The target was a HAD family hydrolase from Oxalobacteraceae.

Target sequence: MLLFLDIDGVLHPHVVYDQGLLLTHRPALEAVLRALPVVDIVISSTWRTTRTLAELRALFSEDIAPRIVSVTPQWTEVQGDDSWGTYVRQSEIEAWLRANGRPWEEWVALDDQPALFRPFCKNLVRTCAETGLDEATCVTLLERLKPQN

Starting minibinder: GREEEVERLKELYEKAILVVLDLKTGEPRVLARPITREELEELIRLVEKYPEEMLGSTEYFWEVYLKVVARQ

Every structure here was computed, and every effect comes from a model's assessment of the predicted interface, not from a measurement.

The first round swapped binder Tyr13 to Phe. The tyrosine, in helix 1, rested against target Pro119 and Phe120. The bottom line was improved predicted binding. Phe13 kept the same partners, while in binder helix 3, Ser57 gained a hydrogen bond to the backbone of target Arg118, Tyr60 met target Ala115, and Phe61 reached target Pro119. Shedding the hydroxyl may have let the binder settle more snugly on this nonpolar patch. The variant became the parent sequence.

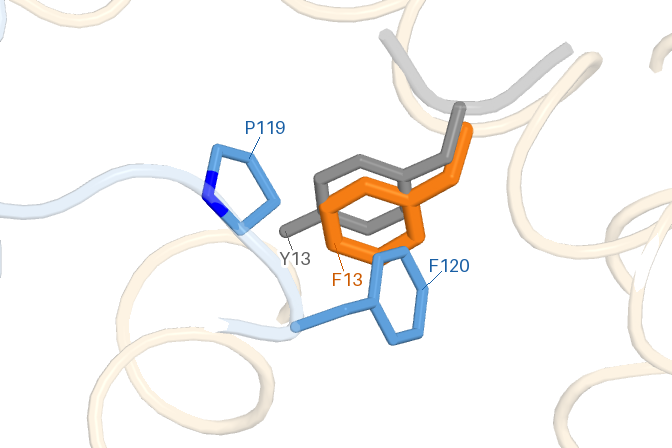
Binder Tyr13 to Phe beside target Pro119 and Phe120, with the old side chain in gray, the new one in orange and target residues in blue. Dashes in these pictures mark polar contacts in a single prediction; the text counts only contacts that most of the models share.

Round two changed the neighboring Glu14 to Phe. This glutamate had formed a salt bridge with target Arg118 in the starting design, but in the parent sequence it only grazed Pro119 and Phe120. With the swap, the binder's modelled hold tightened greatly. Phe14 lay against target Arg118, Pro119 and Phe120, probably because a broad ring can cover proline and phenylalanine without the cost of burying a charge. It was carried forward with Phe13.

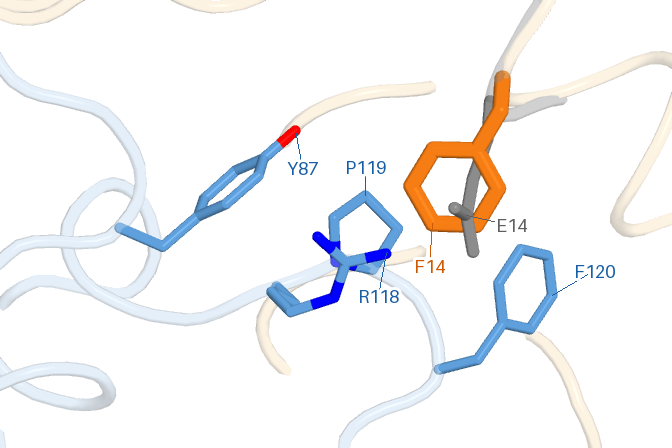
Binder Glu14 to Phe, with target Tyr87, Arg118, Pro119 and Phe120.

Next came Phe61 to Gln in binder helix 3, where the ring touched target Tyr87, Ala115 and Pro119. Relative to the parent sequence, this weakened the predicted association. Gln61 kept only Pro119, although binder Val19 gained a backbone hydrogen bond with target Tyr87. A flexible, polar side chain apparently could not span the site as the ring had, and Phe61 stayed.

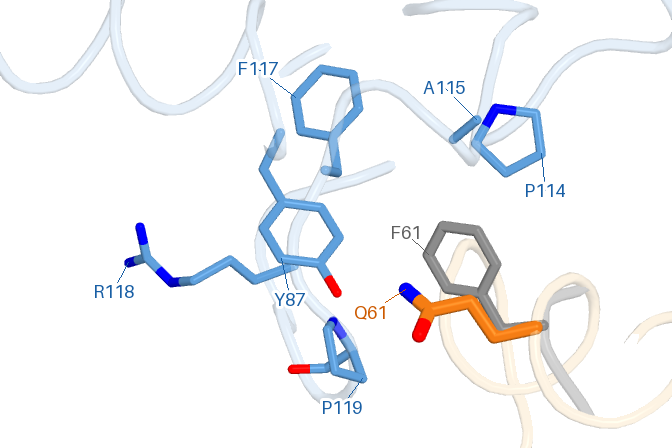
Binder Phe61 to Gln among target residues including Tyr87, Ala115 and Pro119.

Round four took Gly56 to Asp in the binder loop before helix 3. The glycine brushed target Pro114, Leu124 and Arg126. In this variant, computed binding was much weaker than in the parent sequence. Asp56 made a salt bridge with target Arg126, but other contacts shifted: despite some gains, binder Ser57 lost its packing against target Pro114, and binder Val19 left target Tyr87. Making room for a side chain may have cost more than the charge pair returned. The swap was dropped.

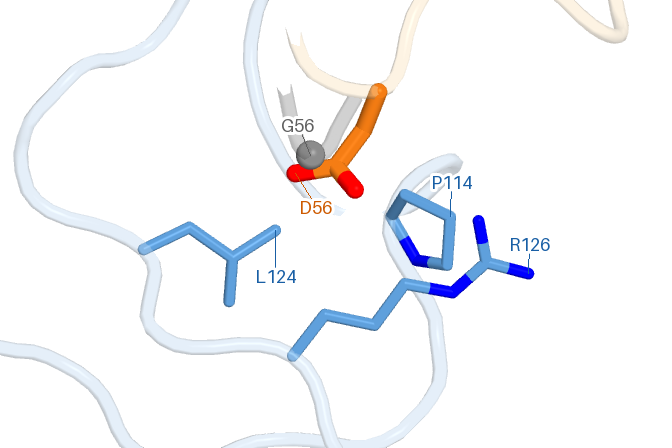
Binder Gly56 to Asp, with target Pro114, Leu124 and Arg126.

Round five swapped Leu21 to Phe in binder strand 1. The leucine sat against target Gly85 and Val88 and shared a backbone hydrogen bond with Gly85. When the swap was applied, contact with the target was predicted to weaken sharply. Phe21 hardly reached Gly85, and binder Phe14, Val19 and Leu23 lost their contacts with target Arg118, Tyr87 and Asp82, respectively. The ring was likely too bulky to let the strand lie close, and Leu21 was retained.

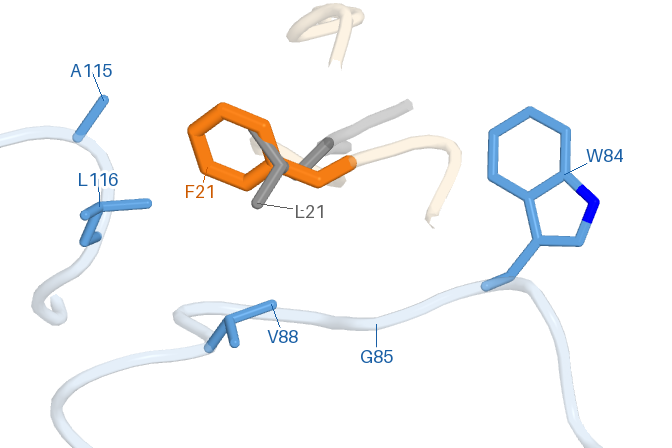
Binder Leu21 to Phe near target Trp84, Gly85, Val88, Ala115 and Leu116.

Back in binder helix 1, round six changed Leu9 to Tyr. The leucine leaned on target Phe120. The upshot was far poorer predicted binding. The model could not place this binder reliably, so there were no new contacts to interpret. A larger ring with a polar tip may simply not have fitted the leucine's space. Leu9 stayed.

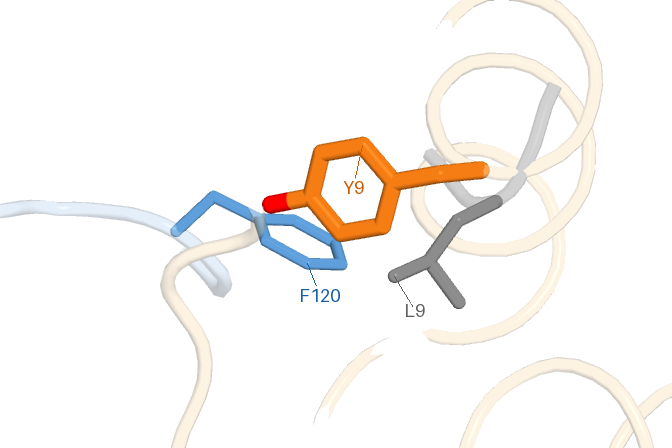
Binder Leu9 to Tyr, overlaid on the parent's pose beside target Phe120.

Round seven took Asp22 to Ser in binder strand 1, where the aspartate touched target Trp84. With serine there, the predicted hold loosened greatly, and no trustworthy arrangement of the complex emerged. The Trp84 contact alone did not explain so large an effect, though the aspartate might have helped shape the loop that followed it. The parent sequence kept Asp22.

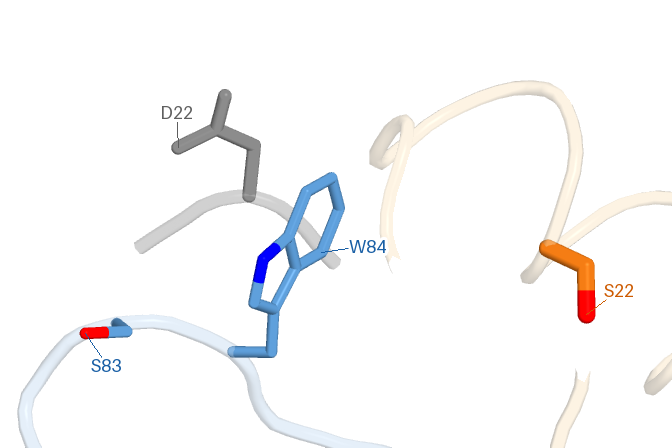
Binder Asp22 to Ser, superimposed on the parent's pose with target Ser83 and Trp84.

Round eight changed binder Phe14 to Val, replacing the ring that covered target Arg118, Pro119 and Phe120. Compared with the parent sequence, the modelled association weakened. Val14 reached only Pro119. Binder Val19 picked up target Ala115, but binder Leu9, Ser57 and Tyr60 lost packing against the target. Being hydrophobic was apparently not enough without the ring's reach, and Phe14 remained.

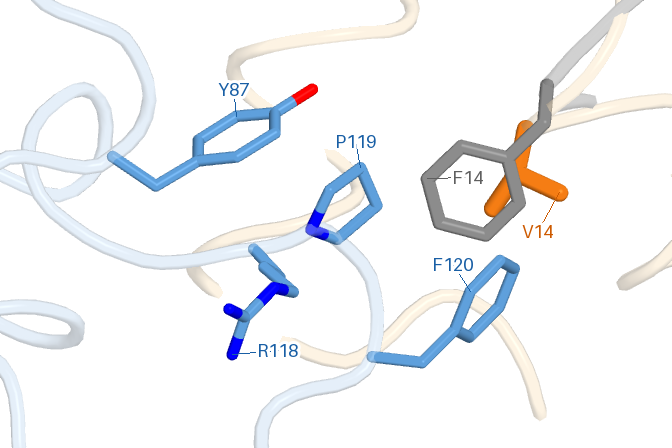
Binder Phe14 to Val, with target Tyr87, Arg118, Pro119 and Phe120.

In round nine the swap was Thr58 to Trp in binder helix 3. The threonine nestled against target Phe120 and hydrogen bonded to its backbone. The variant was predicted to bind far more weakly than the parent sequence, and its position on the target was uncertain. Tryptophan removed the hydroxyl and added considerable bulk, either of which could have spoiled a close fit. It was not kept.

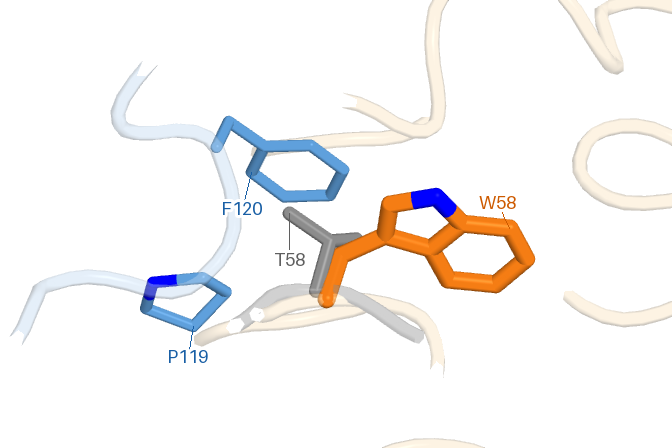
Binder Thr58 to Trp beside target Pro119 and Phe120.

Round ten changed Val19 to Ser in binder strand 1, where the valine lay against target Tyr87. Once this swap was made, the expected contact with the target weakened greatly. No dependable binding geometry came out. Serine would offer the tyrosine ring less nonpolar surface, and it may also have supported the strand less well than a branched valine. Val19 stayed.

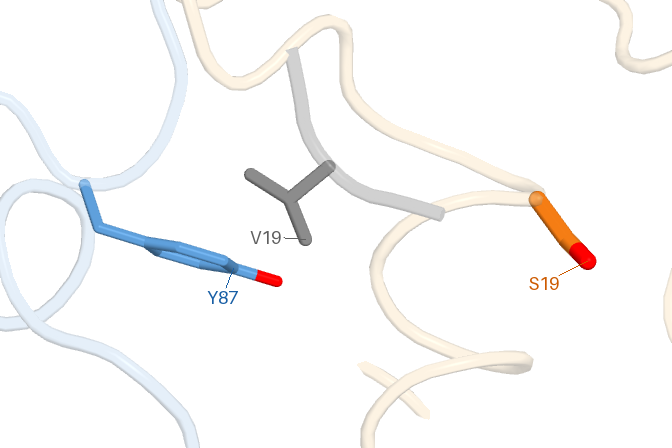
Binder Val19 to Ser, laid over the parent's pose next to target Tyr87.

Round eleven swapped binder Phe61 to Tyr, adding a hydroxyl to the ring that sat among target Tyr87, Ala115 and Pro119. The bottom line was much poorer computed binding. Tyr61 kept those partners and added hydrogen bonds to the backbone of target Pro114, Ala115 and Phe117, while binder Phe14 lost target Arg118 and binder Leu23 lost target Trp75. The local contacts did not explain the drop, though burying the hydroxyl might have cost more in crowding and lost hydration than it repaid. The swap was discarded.

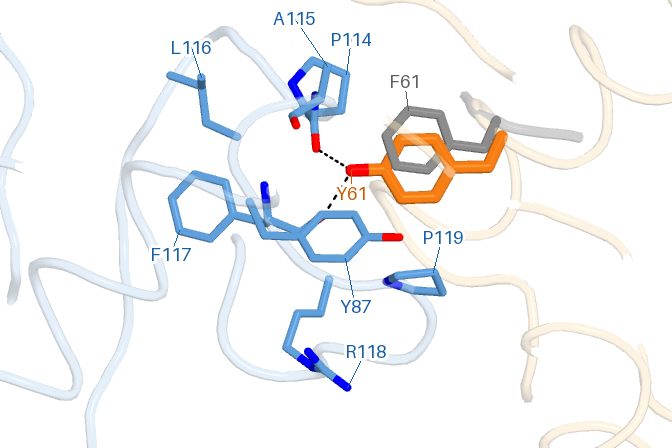
Binder Phe61 to Tyr, with target Tyr87 and the stretch from Pro114 to Pro119.

Round twelve took Leu55 to Glu in the binder loop before helix 3. The leucine had no consistent partner on the target. With this swap, the predicted hold tightened. Glu55 formed a salt bridge with target Arg144, and binder Glu53 paired with target Lys122. In binder strand 1, Val19 gained target Thr86, Val20 and Asp22 left target Trp84, and Leu21 lost its backbone hydrogen bond to target Gly85. Matching an acidic loop to nearby basic residues probably outweighed those losses. Glu55 joined Phe13 and Phe14 in the parent sequence.

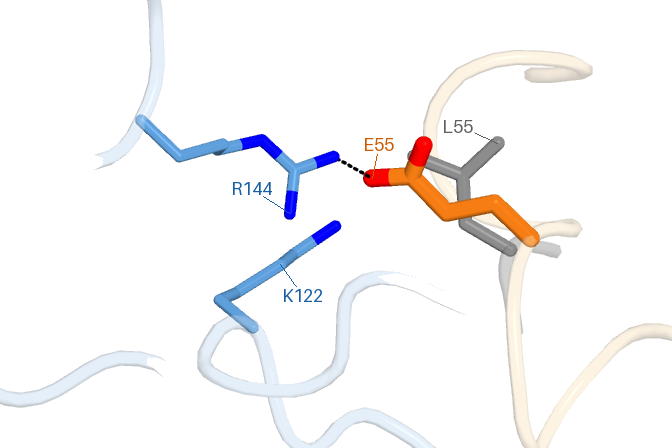
Binder Leu55 to Glu, with target Lys122 and Arg144.

Round thirteen changed binder Phe14 to Glu, the starting residue. In the new parent sequence, the ring rested on target Pro119 and Phe120. Relative to that parent, the swap greatly weakened the computed association. Glu14 only skimmed those residues, although binder strand 1 recovered contacts with target Trp84 and Gly85. The loop's salt bridges seemingly could not stand in for aromatic cover of this patch, and Phe14 was kept.

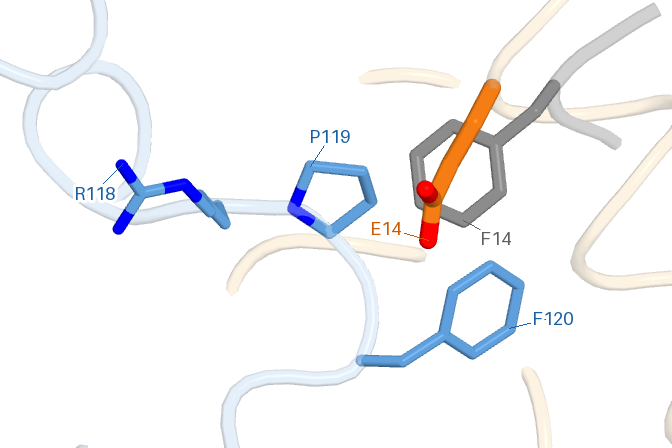
Binder Phe14 to Glu near target Arg118, Pro119 and Phe120.

Round fourteen swapped Ile44 to Arg in binder helix 2, at a position with no lasting target contact. In this variant, predicted binding was far weaker than in the parent sequence, and the model found no convincing placement. Interface contacts offered no explanation. The isoleucine may have supported the binder's own fold in a way that a long, charged side chain could not. Ile44 stayed.

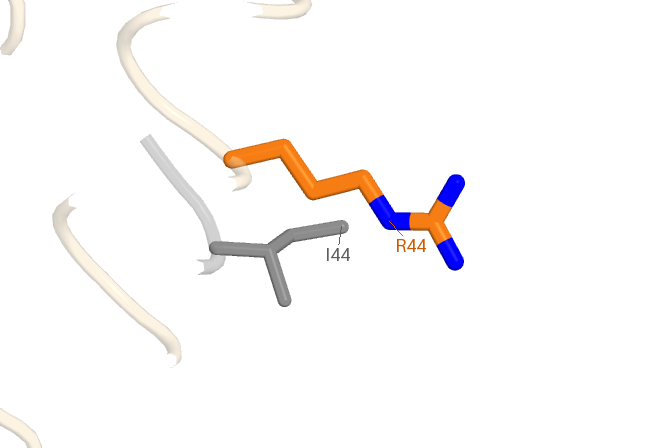
Binder Ile44 to Arg, with no target residue close enough to be drawn.

Round fifteen took Tyr60 to Ala in binder helix 3, where the ring lay across target Pro114 and Ala115. When this swap was applied, modelled contact with the target weakened severely. The complex could no longer be predicted with confidence. A methyl group presumably left bare much of the nonpolar surface that the ring had covered. The parent sequence retained Tyr60.

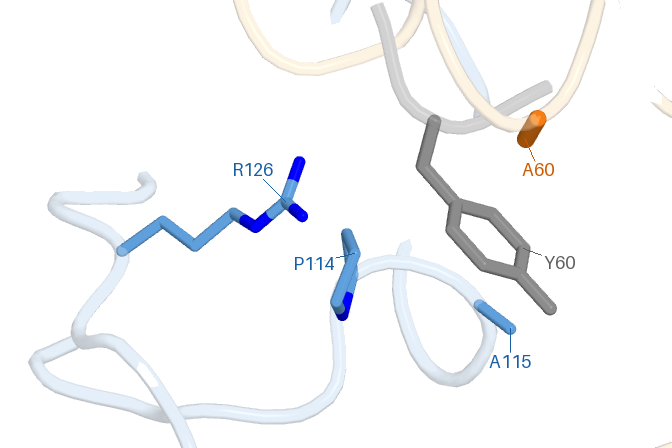
Binder Tyr60 to Ala, with target Pro114, Ala115 and Arg126.

Round sixteen changed Glu52 to Ser in the binder loop, where the glutamate made only glancing contact with target Lys122. The net result was poorer predicted binding. Ser52 had no regular contact with the target. Removing a negative charge near the lysine may have reduced electrostatic attraction, which can act without a salt bridge. The swap was set aside.

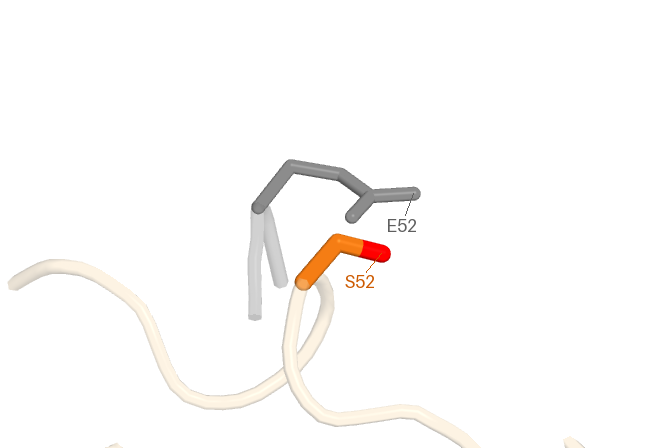
Binder Glu52 to Ser, with no target residue near enough to appear.

Round seventeen tried binder Gly56 to Asp with Glu55 now beside it. The glycine still lightly touched target Pro114, Leu124 and Arg126. With the swap, the computed hold loosened greatly. Asp56 again paired with target Arg126, but the salt bridges from binder Glu53 and Glu55 to target Lys122 and Arg144 disappeared. Similar outcomes in both backgrounds suggested that the loop depended on glycine's small size or backbone freedom. Gly56 remained.

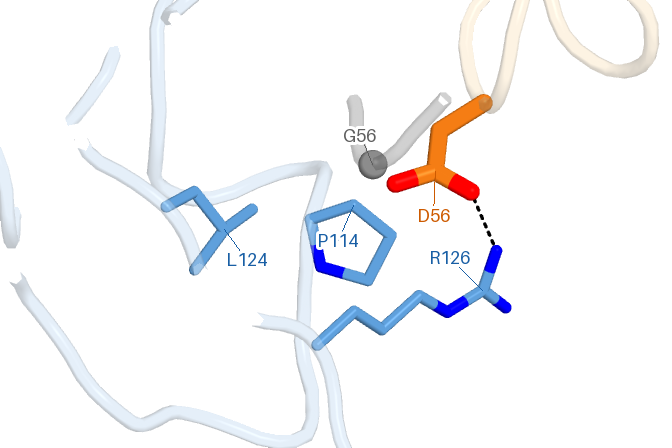
Binder Gly56 to Asp beside target Pro114, Leu124 and Arg126.

Round eighteen swapped binder Phe61 to Arg. The ring was still in contact with target Tyr87, Ala115 and Pro119. Against the parent sequence, this weakened the predicted association by a wide margin. Arg61 touched the same residues and hydrogen bonded to the backbone of target Ala115 and Phe117, while binder Val19 lost target Thr86. As with glutamine and tyrosine, the likely difficulty was a polar group in a site better suited to a plain ring. Phe61 stayed.

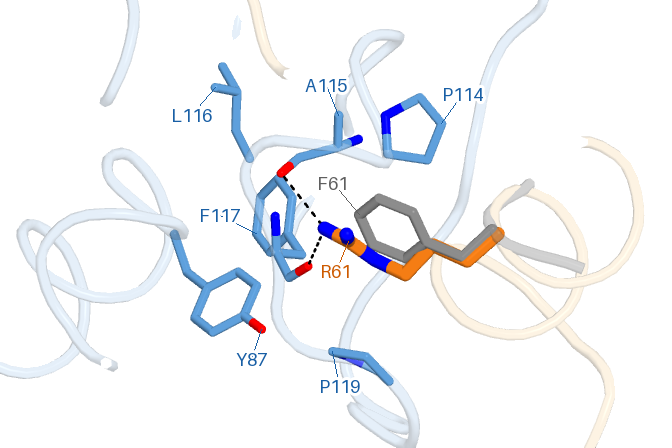
Binder Phe61 to Arg among target residues including Tyr87, Ala115, Phe117 and Pro119.

Round nineteen took binder Thr58 to Asp. The threonine still lay against target Phe120 and hydrogen bonded to its backbone. In this variant, modelled binding was much weaker than in the parent sequence, with no reliable docked structure. Aspartate normally cannot donate a side-chain hydrogen bond, and it would put a charge beside the target's ring. Together with the tryptophan result, this pointed to a need for a small, neutral side chain with a hydroxyl. Thr58 was retained.

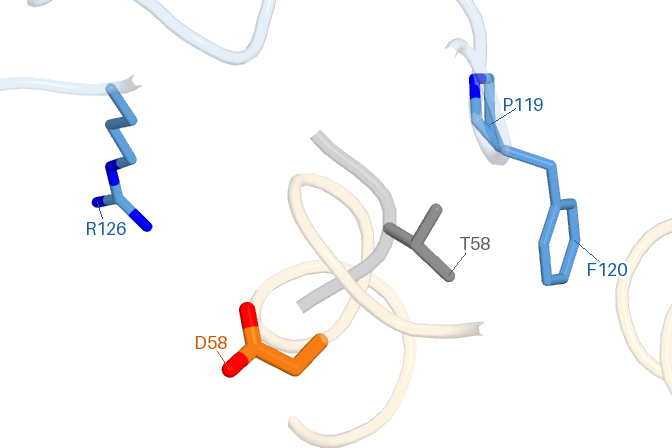
Binder Thr58 to Asp, overlaid on the parent's pose with target Pro119, Phe120 and Arg126.

The best design overall came from round twelve and combined Tyr13 to Phe, Glu14 to Phe and Leu55 to Glu. Its interface was modelled with confidence, and its predicted binding was far better than that of the starting design.

Final minibinder: GREEEVERLKELFFKAILVVLDLKTGEPRVLARPITREELEELIRLVEKYPEEMEGSTEYFWEVYLKVVARQ

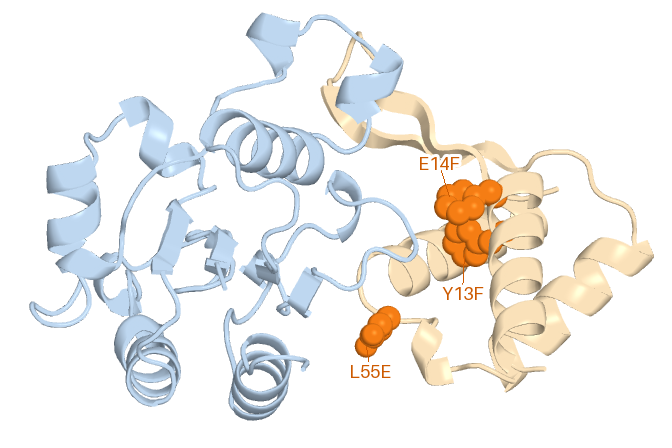
The whole final complex, with the target in pale blue, the binder in pale orange and the side chains that differ from the start as orange spheres.

For this target, the predictions favored nonpolar cover of the stretch from Pro114 to Phe120. On the binder, that meant phenylalanines at 13 and 14 over target Pro119 and Phe120, supported by Leu9 and Lys10. It also meant Tyr60 over target Pro114 and Ala115, and an unsubstituted Phe61 ring among target Tyr87, Ala115 and Pro119. The small hydroxyl side chains of binder Ser57 and Thr58 supplied hydrogen bonds to the target backbone, and binder Val19 gave target Tyr87 a compact nonpolar partner. At the edge, the models preferred an acidic binder loop, with Glu53 and Glu55 facing target Lys122 and Arg144, Glu52 nearby, and glycine left at 56.

The predictions argued against polar groups at binder position 61, short or acidic side chains at 14, trimming 19 or 60, added bulk at 9, 21 or 58, and aspartate at 56 or 58. They also favored keeping binder Asp22 and Ile44, although neither was part of the final interface. An added hydrogen bond or salt bridge was not enough on its own: the charge that improved predicted binding went where the old side chain had no steady target contact, and it left the central aromatic cover in place.